Q: Which surface of the target, an alpha/beta hydrolase from Bacillaceae, does this 94-residue minibinder cover?

Target: MRIEKYKVETPKGTLQYNISGNGKPNIVLINGGSGPIEGWMKILPAISESSSVFSYNRFGVAGSDKPKESQDGFNIVNTLREALTSVGFKPPFLLAGHS

Starting binder: MEKKKVTIRALIIEVGGTKYPAIGWVEDGSEEAYEALKEHFILIAEILGNPGKKEEEEEVEEEEEEEVEADDEELMELLLAVLLRMIAEIKASQ

The predicted pose of the binder on its target:
């Protein structure tokens, strides 16, 4: 399986992301640490069959820009909000993630 | 593949009357790692769910927990099964 990656610009830099599938719910995949989008490859085809699934590479991961600020929890979530808003991926969400 | 002790937890975060189902997992059953992940989910729900409102209206409800020994592949299979169930439940409620 090949995962198409797109780029979105935020005030703090450019991030790689993927949106797969269509329909509801809108699902946001949250990687811990330095995990890339490809870490979801085993589950992405199945959950995107009838849902829309957003995943992204954090600053410093793969093809995303290097971070320009500390990557604390608030900055990470604020960047995610900016990316989701910019690509039009709207709440409510089903959240899935690991630490 | 080496098996690890993994805890999978599902919860619902309610912000301003909107529900955000969430599923998370941590290796070795660390409570500290899970609490950090849960705080991250809460912040996501607050910032994305009600950007123009006070965040004083959030509630967290933990619905289930499963502890298993699994390698990486087994973990992804378990996560997929739980996610598909959560998706089906959301669709049935709409």
């Amino acid at each position: 399986m090949r995962i198409e990656k797109y780029k979105v610009e935020t005030p703090k830099g450019t991030l790689q992301y993927n949106i797969s599938g269509n329909g509801k719910p809108n699902i946001v995949l949250i990687n811990g640490g330095s995990g890339p989008i490809e870490g979801w490859m085993k589950i992405l085809p199945a959950i995107s069959e009838s849902s829309s699934v957003f995943s992204y590479n954090r600053f410093g991961v793969a093809g995303s820009d290097k971070p320009k600020e500390s990557q604390d929890g608030f900055n990470i979530v604020n960047t995610l909000r900016e990316a989701l808003t910019s690509v039009g991926f709207k709440p409510p969400f089903l959240l899935a993630g690991h630490s | 593949m080496e098996k690890k002790k993994v805890t999978i937890r599902a919860l619902i975060i309610e912000v301003g009357g909107t529900k955000y189902p969430a599923i998370g997992w941590v290796e070795d059953g660390s409570e500290e790692a899970y609490e950090a992940l849960k705080e991250h989910f809460i912040l996501i729900a607050e910032i994305l769910g009600n950007p123009g409102k006070k965040e004083e209206e959030e509630e967290v409800e933990e619905e289930e927990e499963e502890e298993v020994e699994a390698d990486d592949e087994e973990l992804m299979e378990l996560l997929l099964a739980v996610l598909l169930r959560m998706i089906a439940e959301i669709k049935a409620s709409q």

A: It covers a largely hydrophobic patch of sheet and the flanking helices. The binder's second strand pairs with the target's backbone at Leu95 and Gly97, and its two helices lie on either side. Structures and binding outcomes alike come from a prediction model's assessment of the interface, not from measurement.

Q: Each trial faces the incumbent, the best binder so far, which stays unless beaten. How does Y20F+L48F compare with the start?

A: It is superior by the score and becomes the incumbent. On the binder's strand, Phe20 keeps the tyrosine's contacts with target Pro91, Pro92 and Phe93. In its first helix, Phe48 retains target Arg81, Leu84 and Phe93 and adds Pro91. The ring may fill this nonpolar corner more fully, though the gain belongs to the pair.

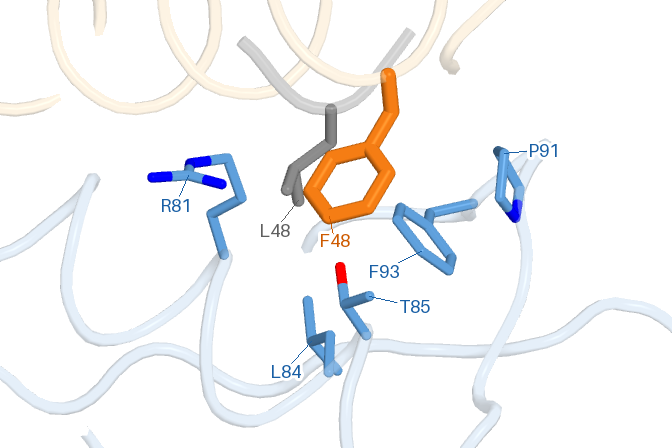
L48F is shown with the old side chain gray, the new one orange, and target residues including Arg81, Leu84, Pro91 and Phe93 blue. In every panel, a dashed line is a polar contact in that particular model; the text counts only contacts that most of the models share.

Q: What about L83Q, in the second helix?

A: By the score, it is far inferior. Leucine rests against target Ile47, whereas glutamine only grazes it and nearby nonpolar residues, probably leaving its amide without hydrogen-bond partners.

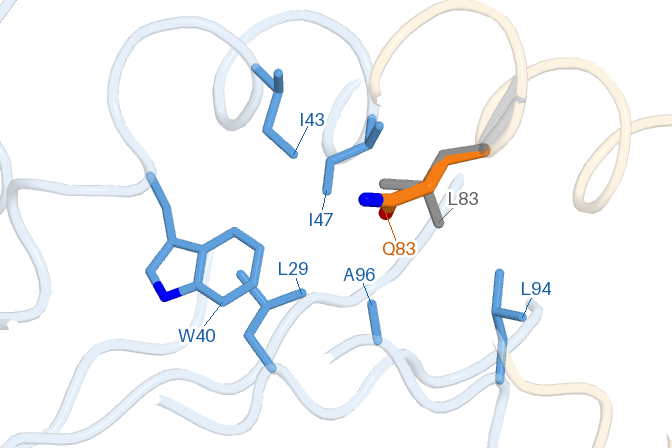
L83Q appears among target Leu29, Ile43, Ile47 and Ala96.

Q: And A33E, in the first helix?

A: The score is essentially unchanged. Alanine hardly reaches target Ser99; glutamate hydrogen-bonds to it, perhaps only repaying the cost of shedding water.

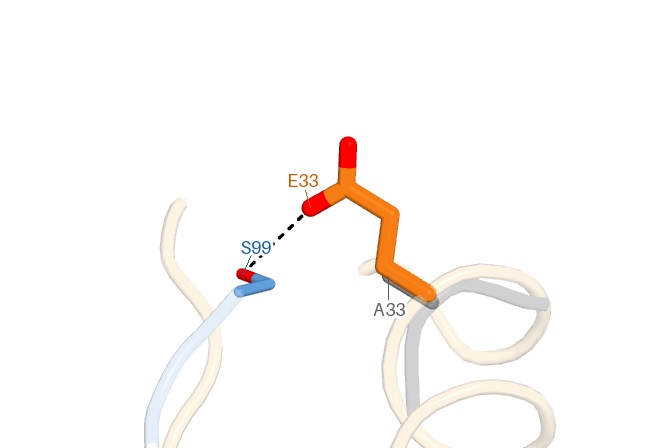
A33E is drawn beside target Ser99.

Q: How does H40M fare, further along that helix?

A: It is superior by the score and is carried forward. Histidine contacts target Val77, while methionine spans Val77 and Gly73. A flexible, nonpolar chain seems to suit this helix face.

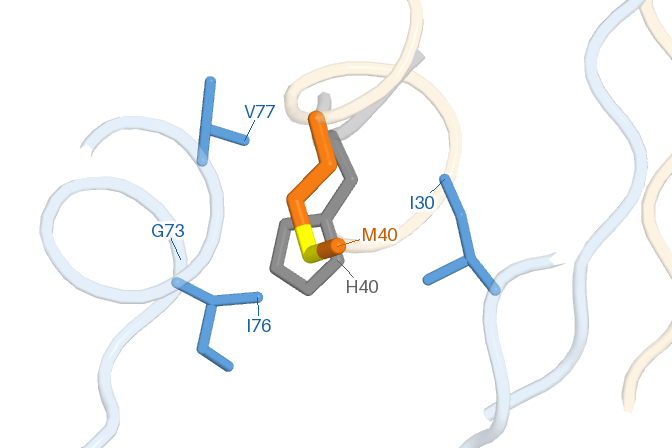
H40M is shown with target Gly73, Ile76 and Val77.

Q: What does K91R do, near the binder's end?

A: It is level with the incumbent. Arginine reproduces lysine's hydrogen bonds to the backbone of target Lys24 and Ser50.

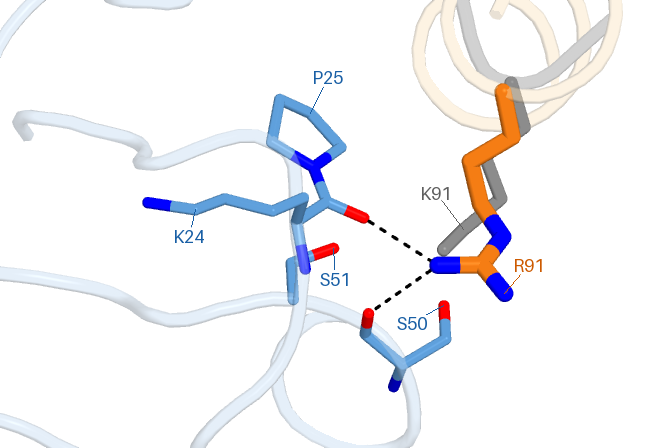
K91R appears near target Lys24 and Ser50.

Q: And G24L+K91W?

A: The score hardly moves. On the binder's strand, Leu24 only brushes target Gly97, as glycine does. Tryptophan keeps the bond to target Lys24 but loses Ser50, suggesting that link is dispensable.

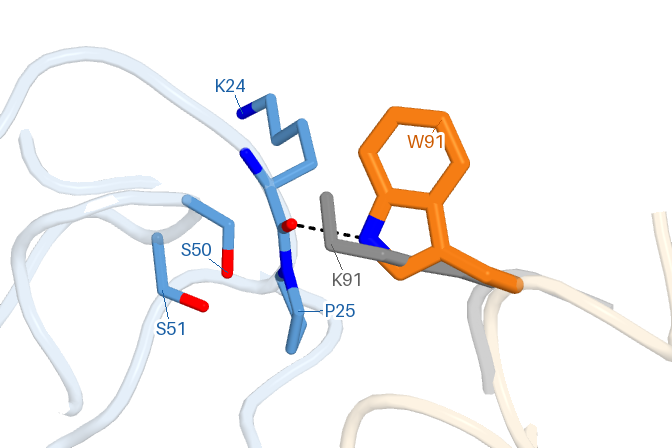
K91W is drawn with target Lys24, Pro25 and Ser50.

Q: What happens with M40Y?

A: The result is inferior by the score. Tyrosine touches target Gly73 and Val77 just as methionine does, so its contacts offer little explanation. A rigid ring may adapt less well here.

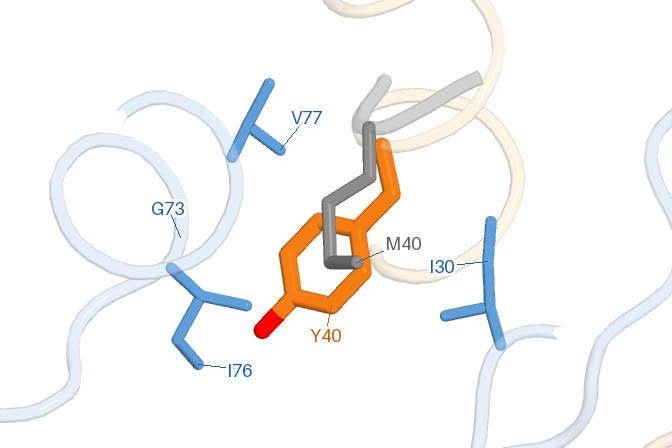
M40Y is shown by target Gly73 and Val77.

Q: How about I23L+K91R?

A: It ties with the incumbent. Binder Leu23 loses contact with target Ala96 but preserves the strand pairing, which uses backbone atoms. Arginine again bonds to target Lys24 and Ser50.

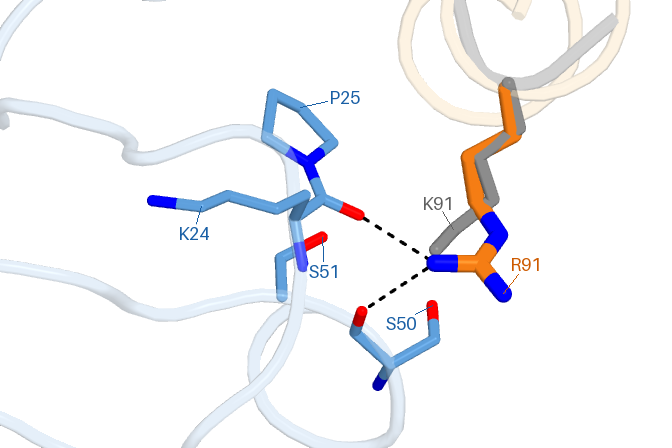
K91R appears with target Lys24, Pro25, Ser50 and Ser51.

Q: And A33E+I47Y, both in the first helix?

A: There is no real change in the score. Glutamate again gains a bond to target Ser99, and tyrosine takes over isoleucine's contact with target Arg81.

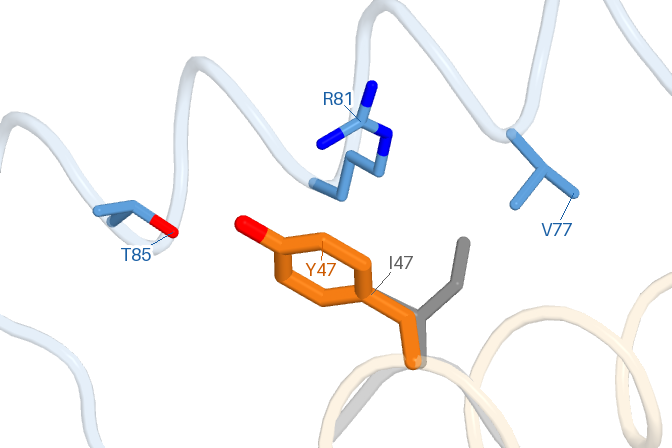
I47Y is drawn near target Val77, Arg81 and Thr85.

Q: What comes of F48V?

A: The score marks it as inferior. Valine no longer reaches target Pro91, and binder Met40 loses target Gly73 and Val77. This single mutation supports the idea that binder position 48 benefits from bulk.

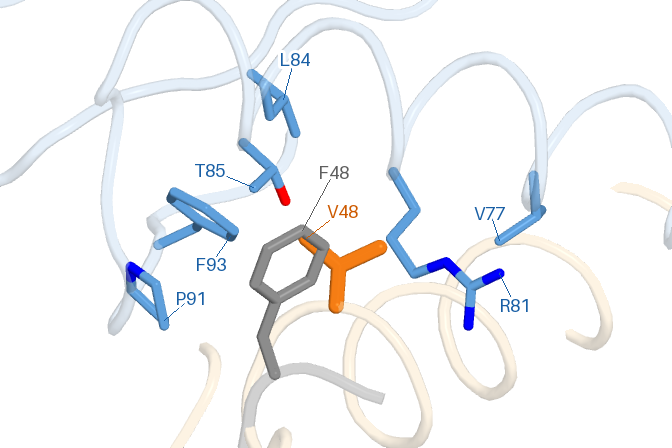
F48V is shown among target Arg81, Leu84, Pro91 and Phe93.

Q: What about L37F+L84H, one in each helix?

A: Together they are inferior by the score. Phenylalanine keeps target Gly97 and His98 and adds Ile30 and Ser99, but histidine gives up leucine's packing against target Ile47. That hydrophobic loss may outweigh the additions, though neither mutation is tested alone.

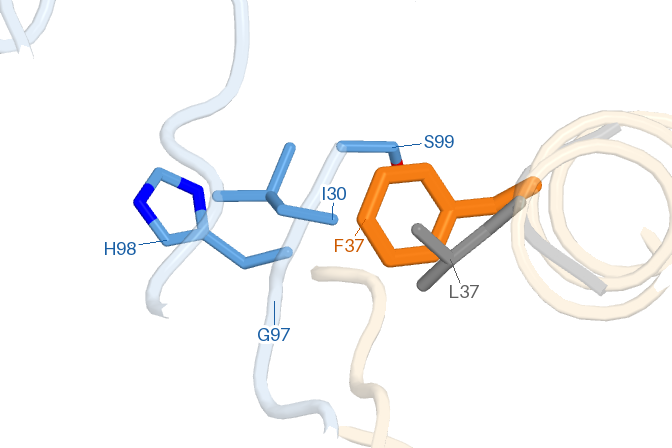
L37F appears with target Ile30, Gly97, His98 and Ser99.

Q: And G24S?

A: It scores about the same. Serine, like glycine and leucine, only skims target Gly97, so this position seems to contribute little.

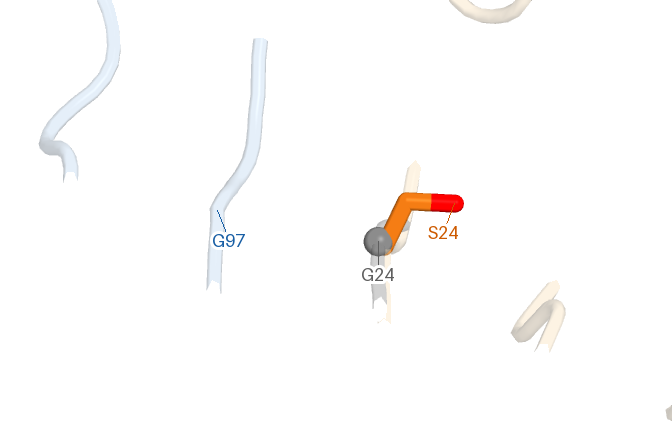
G24S is drawn beside target Gly97.

Q: How does E73A+K91N do, at opposite ends of the second helix?

A: It is on a par with the incumbent. Alanine drops a marginal contact with target Lys42. The shorter asparagine holds target Lys24 but lets go of Ser50.

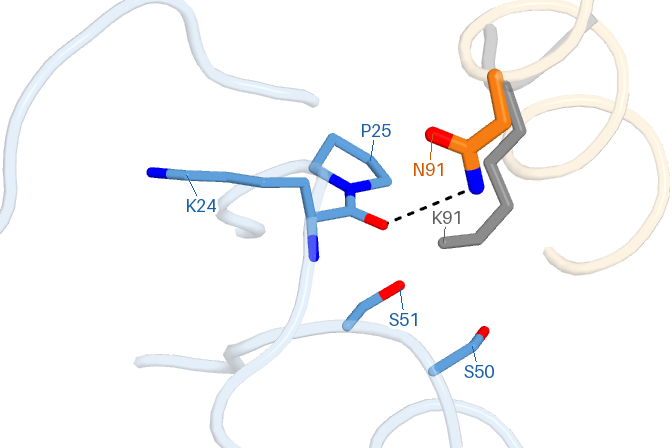
K91N is shown near target Lys24 and Ser50.

Q: And E77D, in the same helix?

A: The score holds steady. Aspartate forms a salt bridge with target Lys42, where glutamate has no lasting contact. Competition from water may limit its value.

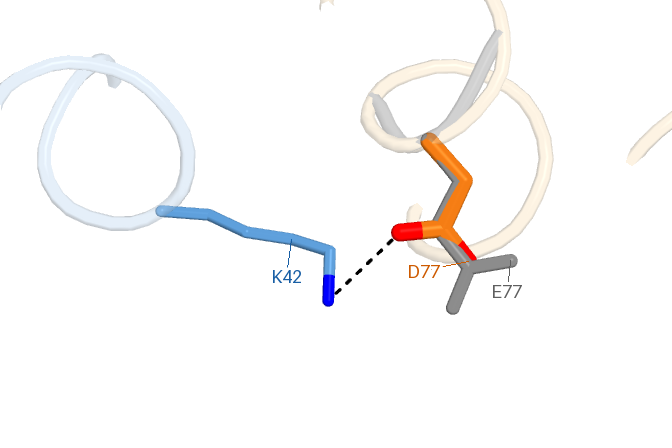
E77D appears beside target Lys42.

Q: What does I44R+M86I do?

A: This pair is far inferior by the score. In the binder's first helix, Ile44 nestles against target Val77, Leu80 and Leu95; arginine loses both leucines, though it reaches Ile30. Binder position 86 keeps target Leu94. Burying a charge is the likelier cause, but the trial cannot separate the two.

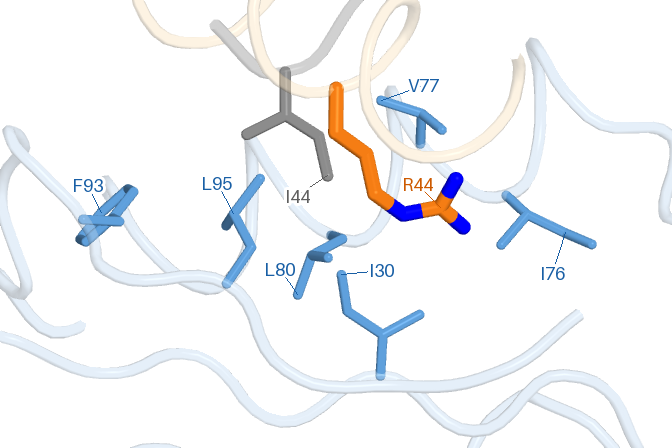
I44R is drawn among target Ile30, Val77, Leu80 and Leu95.

Q: What about I47Y alone?

A: It roughly matches the incumbent. Tyrosine keeps target Arg81 and adds Val77, with no evident benefit.

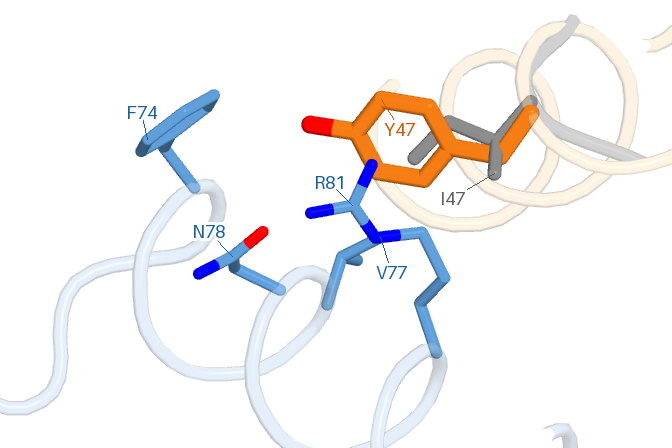
I47Y is shown with target Phe74, Val77 and Arg81.

Q: And F41W+I47E, in the first helix?

A: That design is inferior by the score. Phenylalanine covers target Ile30, Leu95, Ala96 and Gly97, while tryptophan retains only Leu95. Glutamate gains a salt bridge with target Arg81. The larger ring may fit the sheet poorly, although either mutation could contribute.

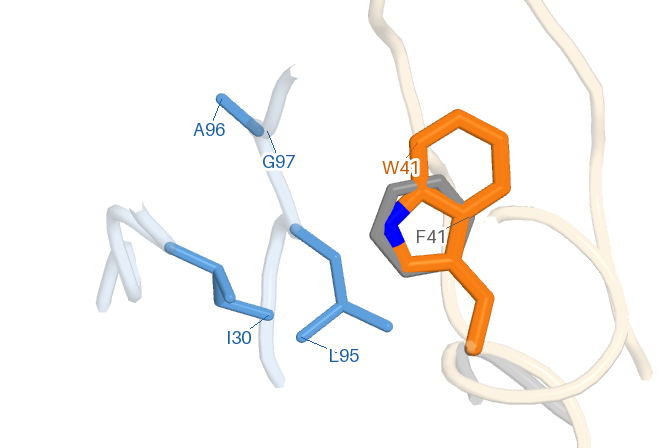
F41W appears with target Ile30, Leu95, Ala96 and Gly97.

Q: How does I90A fare, late in the second helix?

A: It makes little difference to the score. Alanine keeps target Pro25 and loses Leu94, which other binder residues still cover.

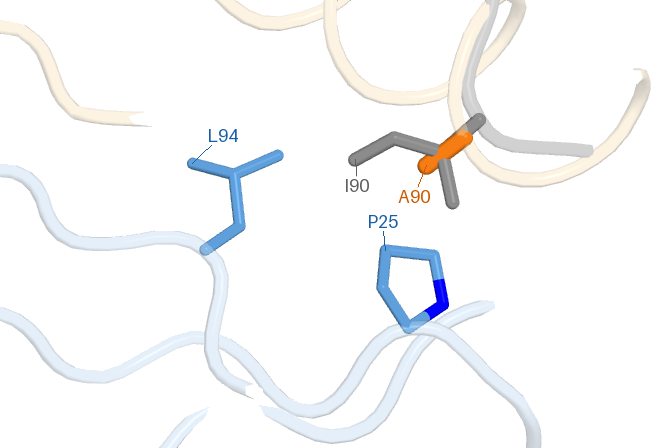
I90A is drawn near target Pro25 and Leu94.

Q: And A33T+I87F?

A: By the score, it proves far inferior. Threonine, like alanine, scarcely meets target Ser99. In the second helix, phenylalanine keeps target Pro25, Ile27 and Ile47 and adds Leu94, but binder Leu84 and Ile90 lose their packing. The ring may wedge the helix away, though its effect is not isolated.

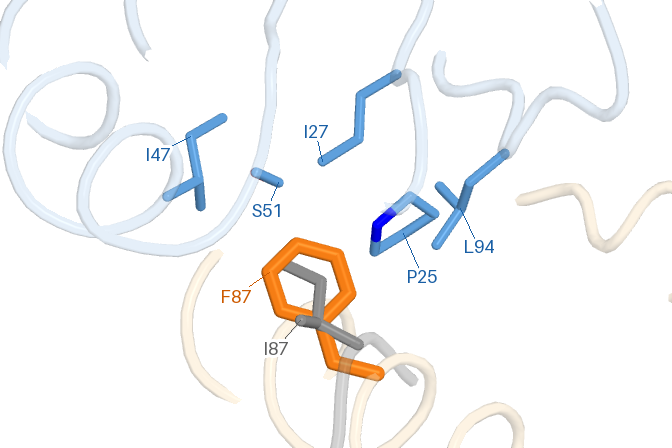
I87F is shown among target Pro25, Ile27, Ile47 and Leu94.

Q: Which design stands best overall?

A: The one carrying Y20F+H40M+L48F. It is far superior to the start by the score, and its interface is predicted with confidence.

Final binder: MEKKKVTIRALIIEVGGTKFPAIGWVEDGSEEAYEALKEMFILIAEIFGNPGKKEEEEEVEEEEEEEVEADDEELMELLLAVLLRMIAEIKASQ

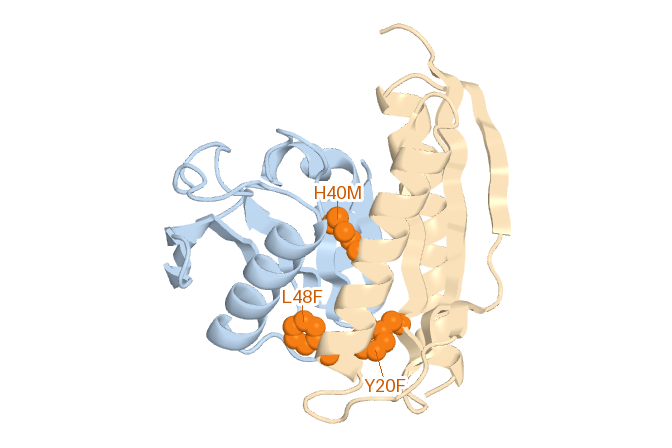
The final complex shows the target pale blue and the binder pale orange, with side chains that differ from the start as orange spheres.

Q: What does this target want from a binder?

A: The predictions favor a paired strand flanked by well-fitted hydrophobic side chains. Binder Pro21, Ile23 and Trp25 make the backbone bonds, with Phe20 alongside. In the first helix, the preference is for flexible methionine at 40 and bulky phenylalanine at 48, and probably for keeping Phe41 and Ile44. In the second, it is for nonpolar Leu83, and probably aliphatic Leu84 and Ile87.

They argue against polarity at binder position 83, tyrosine at 40 and a small side chain at 48. Paired mutations also caution against charge at 44, histidine at 84 and extra bulk at 41 or 87. Positions 24, 33, 47, 73, 77, 90 and 91 tolerate some change, but added hydrogen bonds or salt bridges at the rim bring no clear gain in predicted binding.